# Fitting a nanobody to a DUF6908 domain

This site posed a mixed chemical problem: aromatic side chains lay among charged groups, amides and exposed loop backbone, so a binder had to cover greasy surface without stranding polar partners. The target was a DUF6908 domain-containing protein from Halobacteria. All structures and binding outcomes here came from computation, not experiment.

Target sequence: MKVVQEILAQFGIHSIEQMDVNESYTVEVPGYNDLTIEKVGQQQISVAHHYVQRCDLMCDPEIVFRVENGEWVPIEYTQHPRVYQRDEDGLQLNGFIERWDRNLRQQGFVEAAEK

Starting nanobody: QVQLQESGGGLVQAGGSLRLSCAASGGLFEIYNMAWFRQAPGKAREFAAGISTDGDSTDYEDSVKGRFTISRDNAKNTMYLQMNSLKPEDTAVYYCAAIVPGHKSLSVGPEDADYWGKGTQVTVSS

A model of the two together, with the target as the first chain:
């Protein structure tokens, strides 16, 4: 997730140790669901698109990464209402992350994170 | 990598019906929004119908609403387009596409598609 690391760097975050648990950053681009980057554990970052349905916050998608020594390993995938996968050793998402990273850049999420 | 293959195109008389299929392989089909696009002769490729990952939400271009029905069967890795009350104006190459989620609308442009099928010809005679 190169785009996510670039976004965090624009907020002054260059390593996960600089974030407190539950610290989050949200980026808005018109036409797309908001992108939220949140520290959800000591070595875990969540990257998610969220939307609201009937007053509920929904994930479409959310990926939790374990981050160790600069390596981002996807361990959990959520896509409401029916898709959930978890593998502590690393999910196999068949190029989804690479496409998502490219799409976020093309959609302007890096530029939108600039202050 | 997701690979997509359309089938079910052909020649049909106006007022007739066709059912297109899009078979997916090489990936996790259920994590992609899916769409049908069409390209009429001399025109740009345009959105026709879209469907959410679980199949519960759909959207249609105005000219096909009420006549076309998009559906998916995630157990078979297949998306469908049921086309009823076909018109000569529906003559086009129909493409299936896979789209990474994150868009507020299921109605997307061709630049939003991450994977494409090869297309299947639909010809509606008057």
């Amino acid at each position: 997730m190169k785009v996510v690391q670039e976004i965090l760097a624009q907020f002054g975050i260059h390593s996960i140790e600089q974030m407190d648990v539950n610290e989050s950053y949200t980026v808005e681009v018109p036409g797309y669901n908001d992108l939220t980057i949140e520290k959800v554990g000591q070595q875990q970052i969540s990257v998610a698109h969220h939307y609201v349905q009937r007053c509920d916050l929904m994930c479409d998608p959310e990926i939790v990464f374990r981050v160790e020594n600069g390596e981002w390993v996807p361990i959990e995938y959520t896509q409401h209402p029916r898709v959930y996968q978890r593998d502590e050793d690393g999910l196999q998402l068949n190029g989804f992350i690479e496409r998502w990273d490219r799409n976020l850049r093309q959609q302007g999420f890096v530029e939108a994170a600039e202050k | 990598q997701v690979q997509l293959q359309e089938s079910g195109g052909g020649l049909v008389q106006a007022g007739g019906s066709l059912r297109l299929s899009c078979a997916a392989s090489g990936g996790l089909f259920e994590i992609y929004n899916m769409a049908w696009f069409r390209q009429a002769p001399g025109k740009a490729r345009e959105f026709a119908a879209g469907i959410s990952t679980d199949g519960d939400s759909t959207d249609y271009e105005d000219s096909v609403k009420g006549r076309f029905t998009i559906s998916r069967d995630n157990a078979k890795n297949t998306m469908y387009l049921q086309m009823n009350s076909l018109k000569p104006e529906d003559t086009a190459v129909y493409y299936c596409a896979a789209i990474v989620p994150g868009h507020k609308s299921l109605s997307v442009g061709p630049e939003d598609a991450d994977y494409w099928g090869k297309g299947t010809q639909v010809t509606v005679s008057s």

Numbering runs sequentially along each chain, without an antibody scheme. Mutations always refer to the binder, and each design was compared with the best so far, called the working design.

## Around the target's Gln79 and Asp60

The Ile31Gln and Thr53Ala substitutions reduced predicted affinity. Ile31 in CDR1 had rested against the target's Tyr77 and Phe96. Glutamine kept Tyr77 and made a backbone hydrogen bond to target Gln79, but left Phe96. In CDR2, alanine lacked the hydroxyl for Thr53's hydrogen bond to Gln79. Either loss could have mattered.

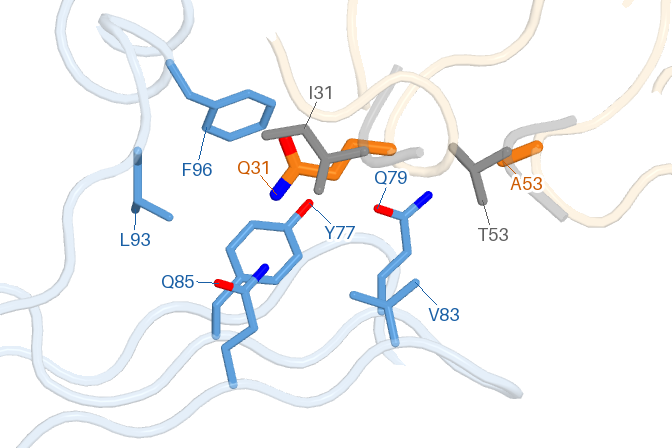
Ile31Gln and Thr53Ala near Tyr77, Gln79 and Phe96, with old side chains gray, new ones orange and target residues blue. The close-ups each come from a single predicted structure, whose polar contacts are dashed; the text follows the consensus of the predictions, so the two can differ.

The model suggested that Pro101Glu with His103Phe severely hindered recognition, leaving no reliable pose. These CDR3 residues had lain against the target, Pro101 on Asp60 and Phe96, and His103 on Tyr32. A new carboxylate beside Asp60 was a plausible liability.

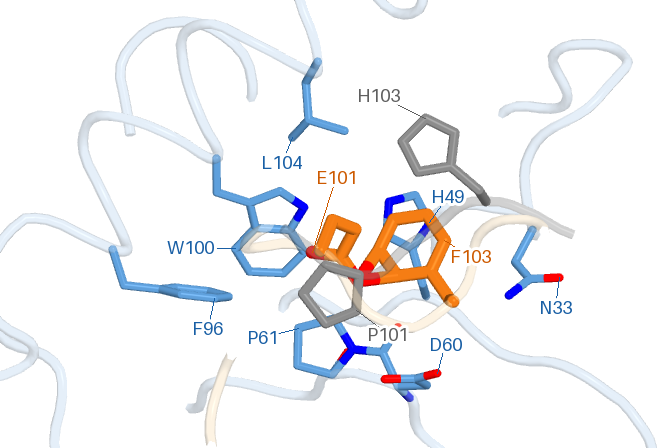
Pro101Glu and His103Phe, overlaid on the earlier pose, near target Asn33, Asp60 and Phe96.

After Pro101Thr and Lys104Arg, predicted affinity was far lower. Lys104 had lain along target residues Gly31 to Asn33, bonding backbone to backbone with Gly31. Arginine preserved the charge, while threonine removed proline's constraint on the loop. With no dependable pose, the cause stayed unclear.

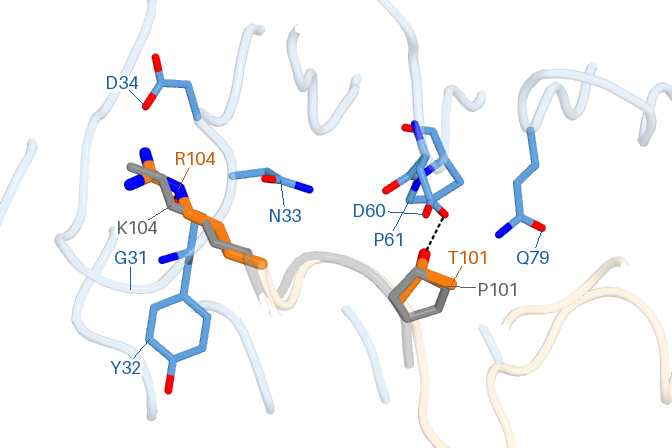
Pro101Thr and Lys104Arg near target Gly31, Tyr32, Asn33 and Asp60.

For Gly26Glu with Gly102Leu, predicted binding went down sharply, and the complex could not be modelled with confidence. Gly26 in CDR1 had only grazed target Asn94, whereas Gly102 in CDR3 had shared a main-chain hydrogen bond with target Asn33. That close approach may have left no room for leucine.

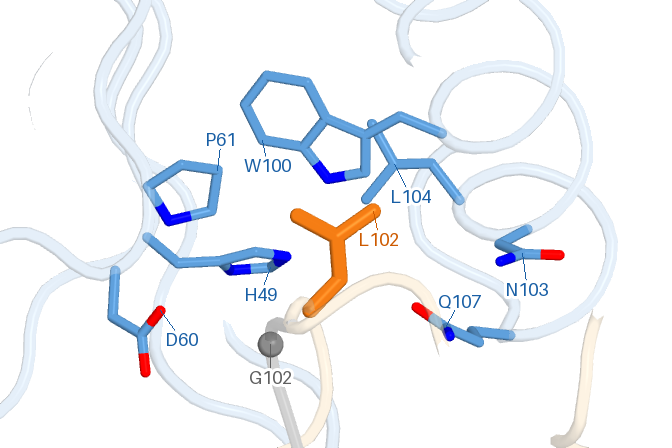
Gly102Leu, overlaid on the earlier pose, near target His49, Asp60 and Trp100.

Under Pro101Val, the modelled interface became weaker. Valine still touched the target's Asp60 and reached Pro61, but lost Phe96. Proline's ring probably supplied both a surface for that aromatic and a useful loop shape.

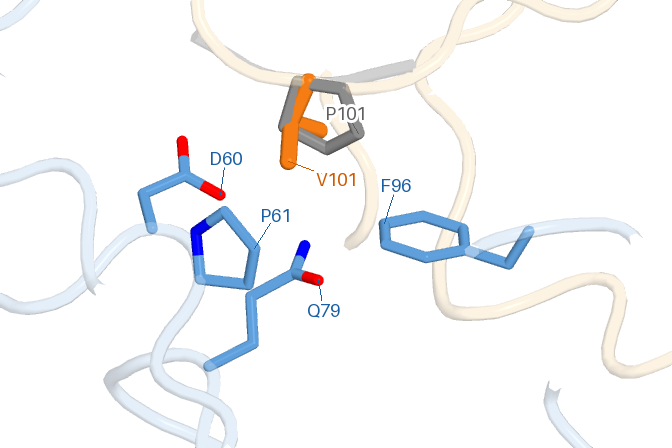
Pro101Val beside target Asp60, Pro61 and Phe96.

## The aromatic patch and the Arg82 edge

The Tyr32Arg substitution lowered predicted affinity. This CDR1 tyrosine had leaned on target Phe96, but arginine found no lasting partner. Despite new contacts elsewhere, CDR2 also lost Thr53's bond to target Gln79 and Asp56's salt bridge to target Arg82. A flexible, charged chain seemed a poor substitute for the ring.

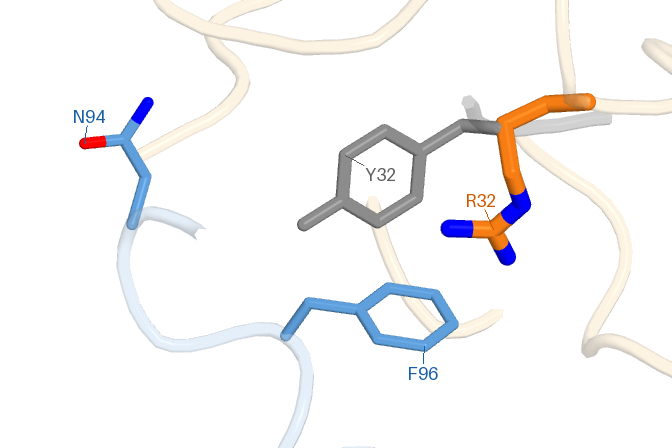
Tyr32Arg near target Asn94 and Phe96.

The model suggested that Ile31Leu with Gly102Tyr badly impaired recognition, and it gave no trustworthy pose. Leucine kept hydrocarbon at the position facing target Tyr77 and Phe96. Tyrosine was the more drastic change, adding a ring where glycine had approached the target's backbone.

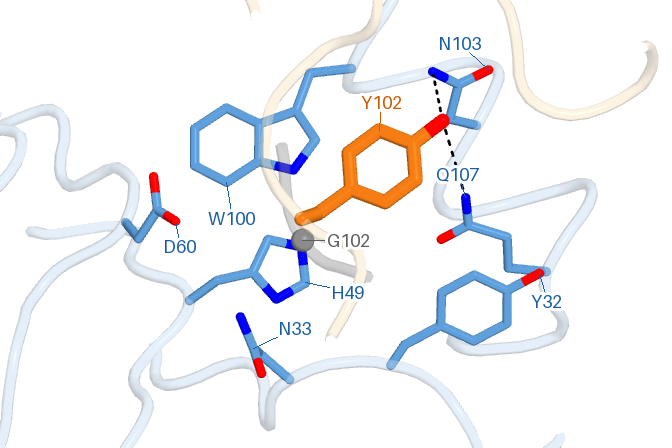
Gly102Tyr near target Asn33, His49, Asp60 and Trp100.

After Ile31Trp and Tyr32Trp, expected affinity was much lower. Both original residues had touched target Phe96. Adjacent indoles may have been too bulky there, though no settled pose emerged to show it.

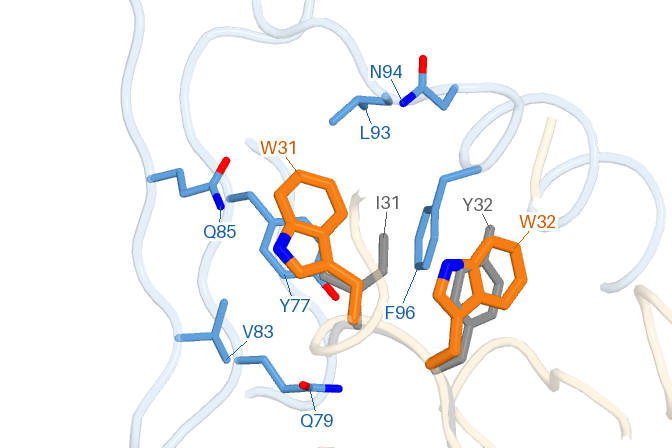
Ile31Trp and Tyr32Trp near target Tyr77, Val83 and Phe96.

With Asp54Glu, predicted binding went down. Asp54 in CDR2 had sat against target Pro81, and the longer glutamate added a salt bridge to target Arg82. However, Asp56 lost its own bridge to that arginine, and Thr53 let go of target Gln79. The new ion pair apparently just displaced an existing one.

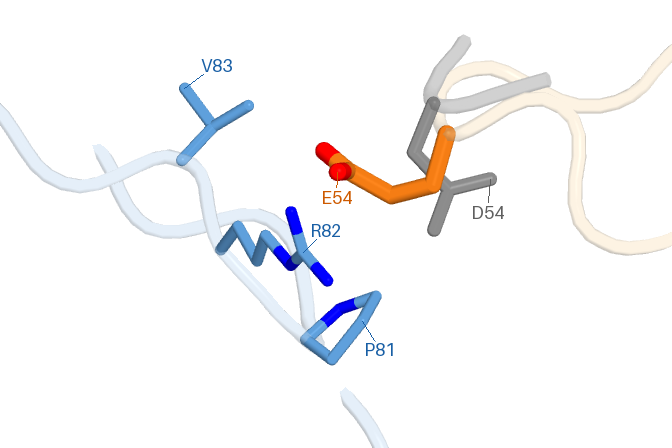
Asp54Glu beside target Pro81 and Arg82.

## CDR3 between the target's loop and helix

Under Pro101Tyr and His103Val, the modelled interface became far weaker, with no credible pose. The pair put a large ring where proline had met target Asp60 and Phe96, and removed histidine's ring from target Tyr32. Their effects could not be separated.

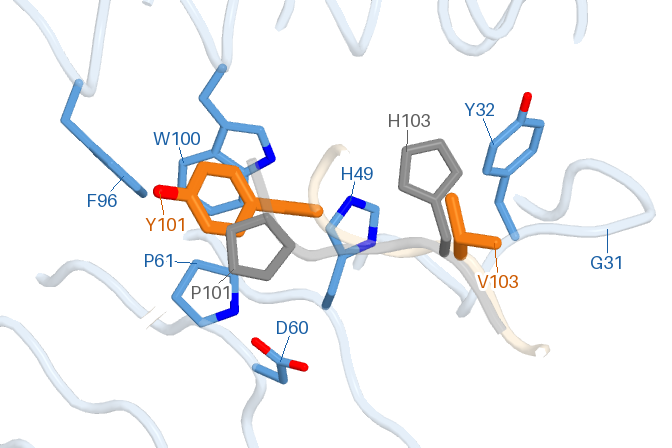
Pro101Tyr and His103Val near target Tyr32, Asp60 and Phe96.

The Gly102Pro and Asp114Arg substitutions greatly reduced predicted affinity and left the pose unresolved. Asp114 in CDR3 had hydrogen bonded to Arg99 and Asn103 on the target's helix, so reversing its charge risked repulsion from Arg99. Proline also restricted the backbone and removed its NH where Gly102 had met target Asn33.

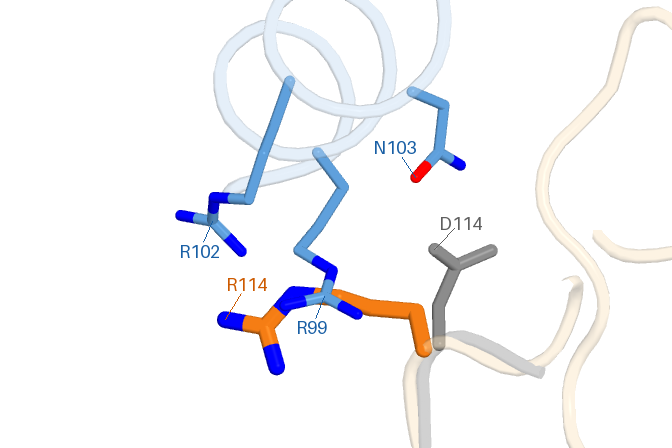
Asp114Arg, overlaid on the earlier pose, near target Arg99, Arg102 and Asn103.

The model suggested that Tyr32Phe with His103Leu hindered recognition. Phenylalanine still met target Phe96, and leucine still met target Tyr32. Both mutations removed polar groups, but the contacts did not explain the decline.

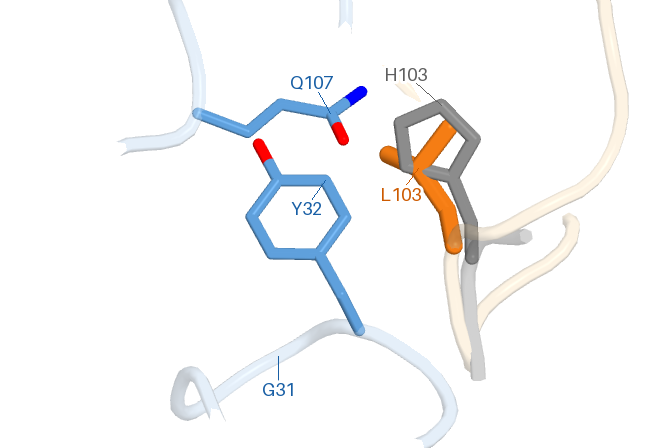
His103Leu near target Gly31, Tyr32 and Gln107.

After Val100Met, predicted affinity was higher, and this became the working design. Valine in CDR3 had touched the target's Phe96 and Trp100; methionine kept both and reached Arg99. Its longer, flexible chain probably followed the helix surface better. Binder Ile31 also gained target Val83, although binder Tyr32 slipped off Phe96 and Thr53 lost its bond to target Gln79.

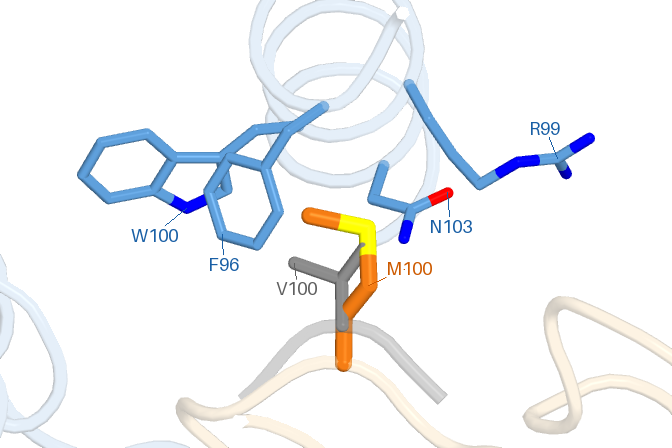
Val100Met against target Phe96, Arg99 and Trp100.

## The CDR1 and CDR2 side

With Ile31Leu and Thr53Ser added, predicted binding went up, and both were carried forward. Leucine retained isoleucine's contacts with target Tyr77, Val83 and Phe96, plus a backbone hydrogen bond to Gln79. Serine hydrogen bonded to Gln79, which threonine had by then only brushed. Binder Asp54 and Asp56 also formed salt bridges with target Arg82. Neither mutation could be credited alone, but leucine's fit here suggested that Gly102Tyr had been the earlier problem.

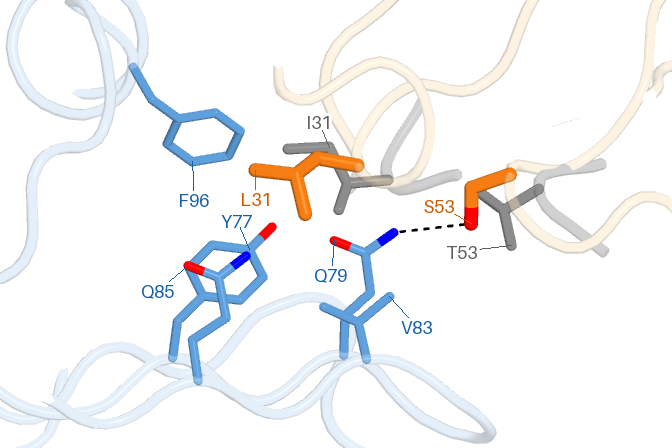
Ile31Leu and Thr53Ser near target Tyr77, Gln79, Val83 and Phe96.

Under Asp54Ser and Ser107Arg, the modelled interface became stronger, and both joined the working design. Ser54 stayed on target Pro81 and exchanged aspartate's salt bridge for a backbone hydrogen bond to Arg82, perhaps easing the crowding of acids there. Position 107 in CDR3 had no persistent target contact before or after, though arginine could have helped indirectly.

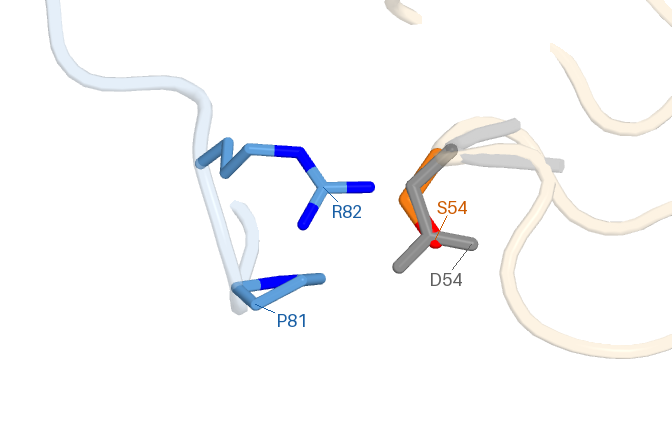
Asp54Ser beside target Pro81 and Arg82.

The Tyr32Arg substitution, in this new background, sharply reduced predicted affinity. Tyrosine had regained its place on target Phe96, which arginine scarcely reached. The pose shifted, with binder Leu28 leaving target Leu93 and binder Leu31 leaving target Tyr77 and Phe96. The ring seemed to help seat CDR1 as a whole.

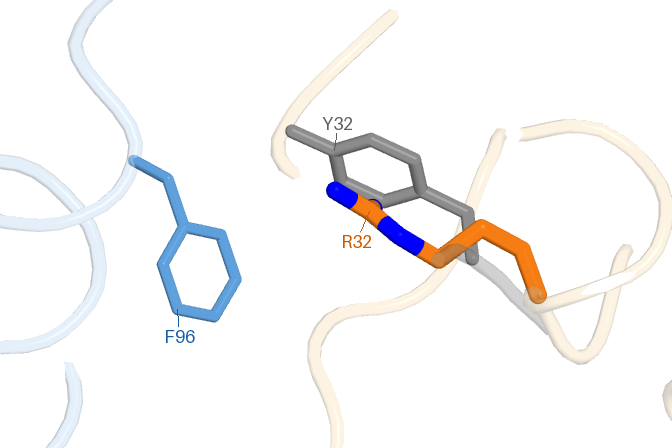
Tyr32Arg beside target Phe96.

## What this target wants

The best design carried Ile31Leu, Thr53Ser, Asp54Ser, Val100Met and Ser107Arg. Its interface was confidently modelled, and its predicted binding was far better than the start's.

Final nanobody: QVQLQESGGGLVQAGGSLRLSCAASGGLFELYNMAWFRQAPGKAREFAAGISSSGDSTDYEDSVKGRFTISRDNAKNTMYLQMNSLKPEDTAVYYCAAIMPGHKSLRVGPEDADYWGKGTQVTVSS

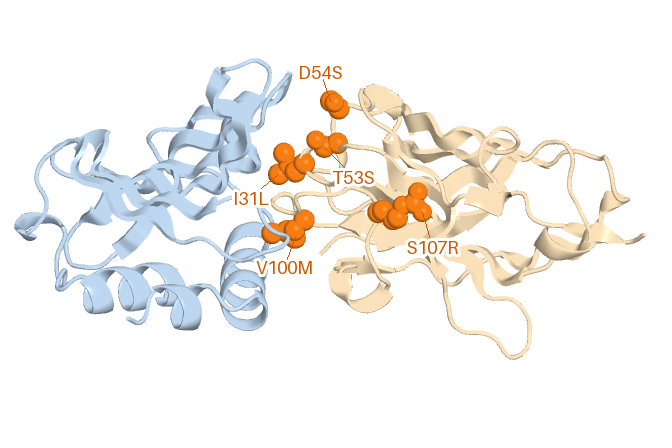
The final complex, with the target pale blue, the binder pale orange and mutated side chains as orange spheres.

The predictions favored surrounding target Phe96 with the binder's aliphatic Leu31, aromatic Tyr32, flexible Met100 and rigid Pro101, with Leu28 covering target Leu93 nearby. In CDR2, they favored small hydroxyl residues at 53 and 54, leaving Asp56 to pair with target Arg82.

The best design also retained the binder's Gly102, His103 and Lys104 along target residues 31 to 33, and Asp114 and Tyr115 against target Arg99. Evidence for keeping these was less direct, since they changed only in paired mutations or not at all.

The predictions disfavored arginine at binder position 32, glutamate at 54, paired tryptophans at 31 and 32, and every design that replaced Pro101 or Gly102.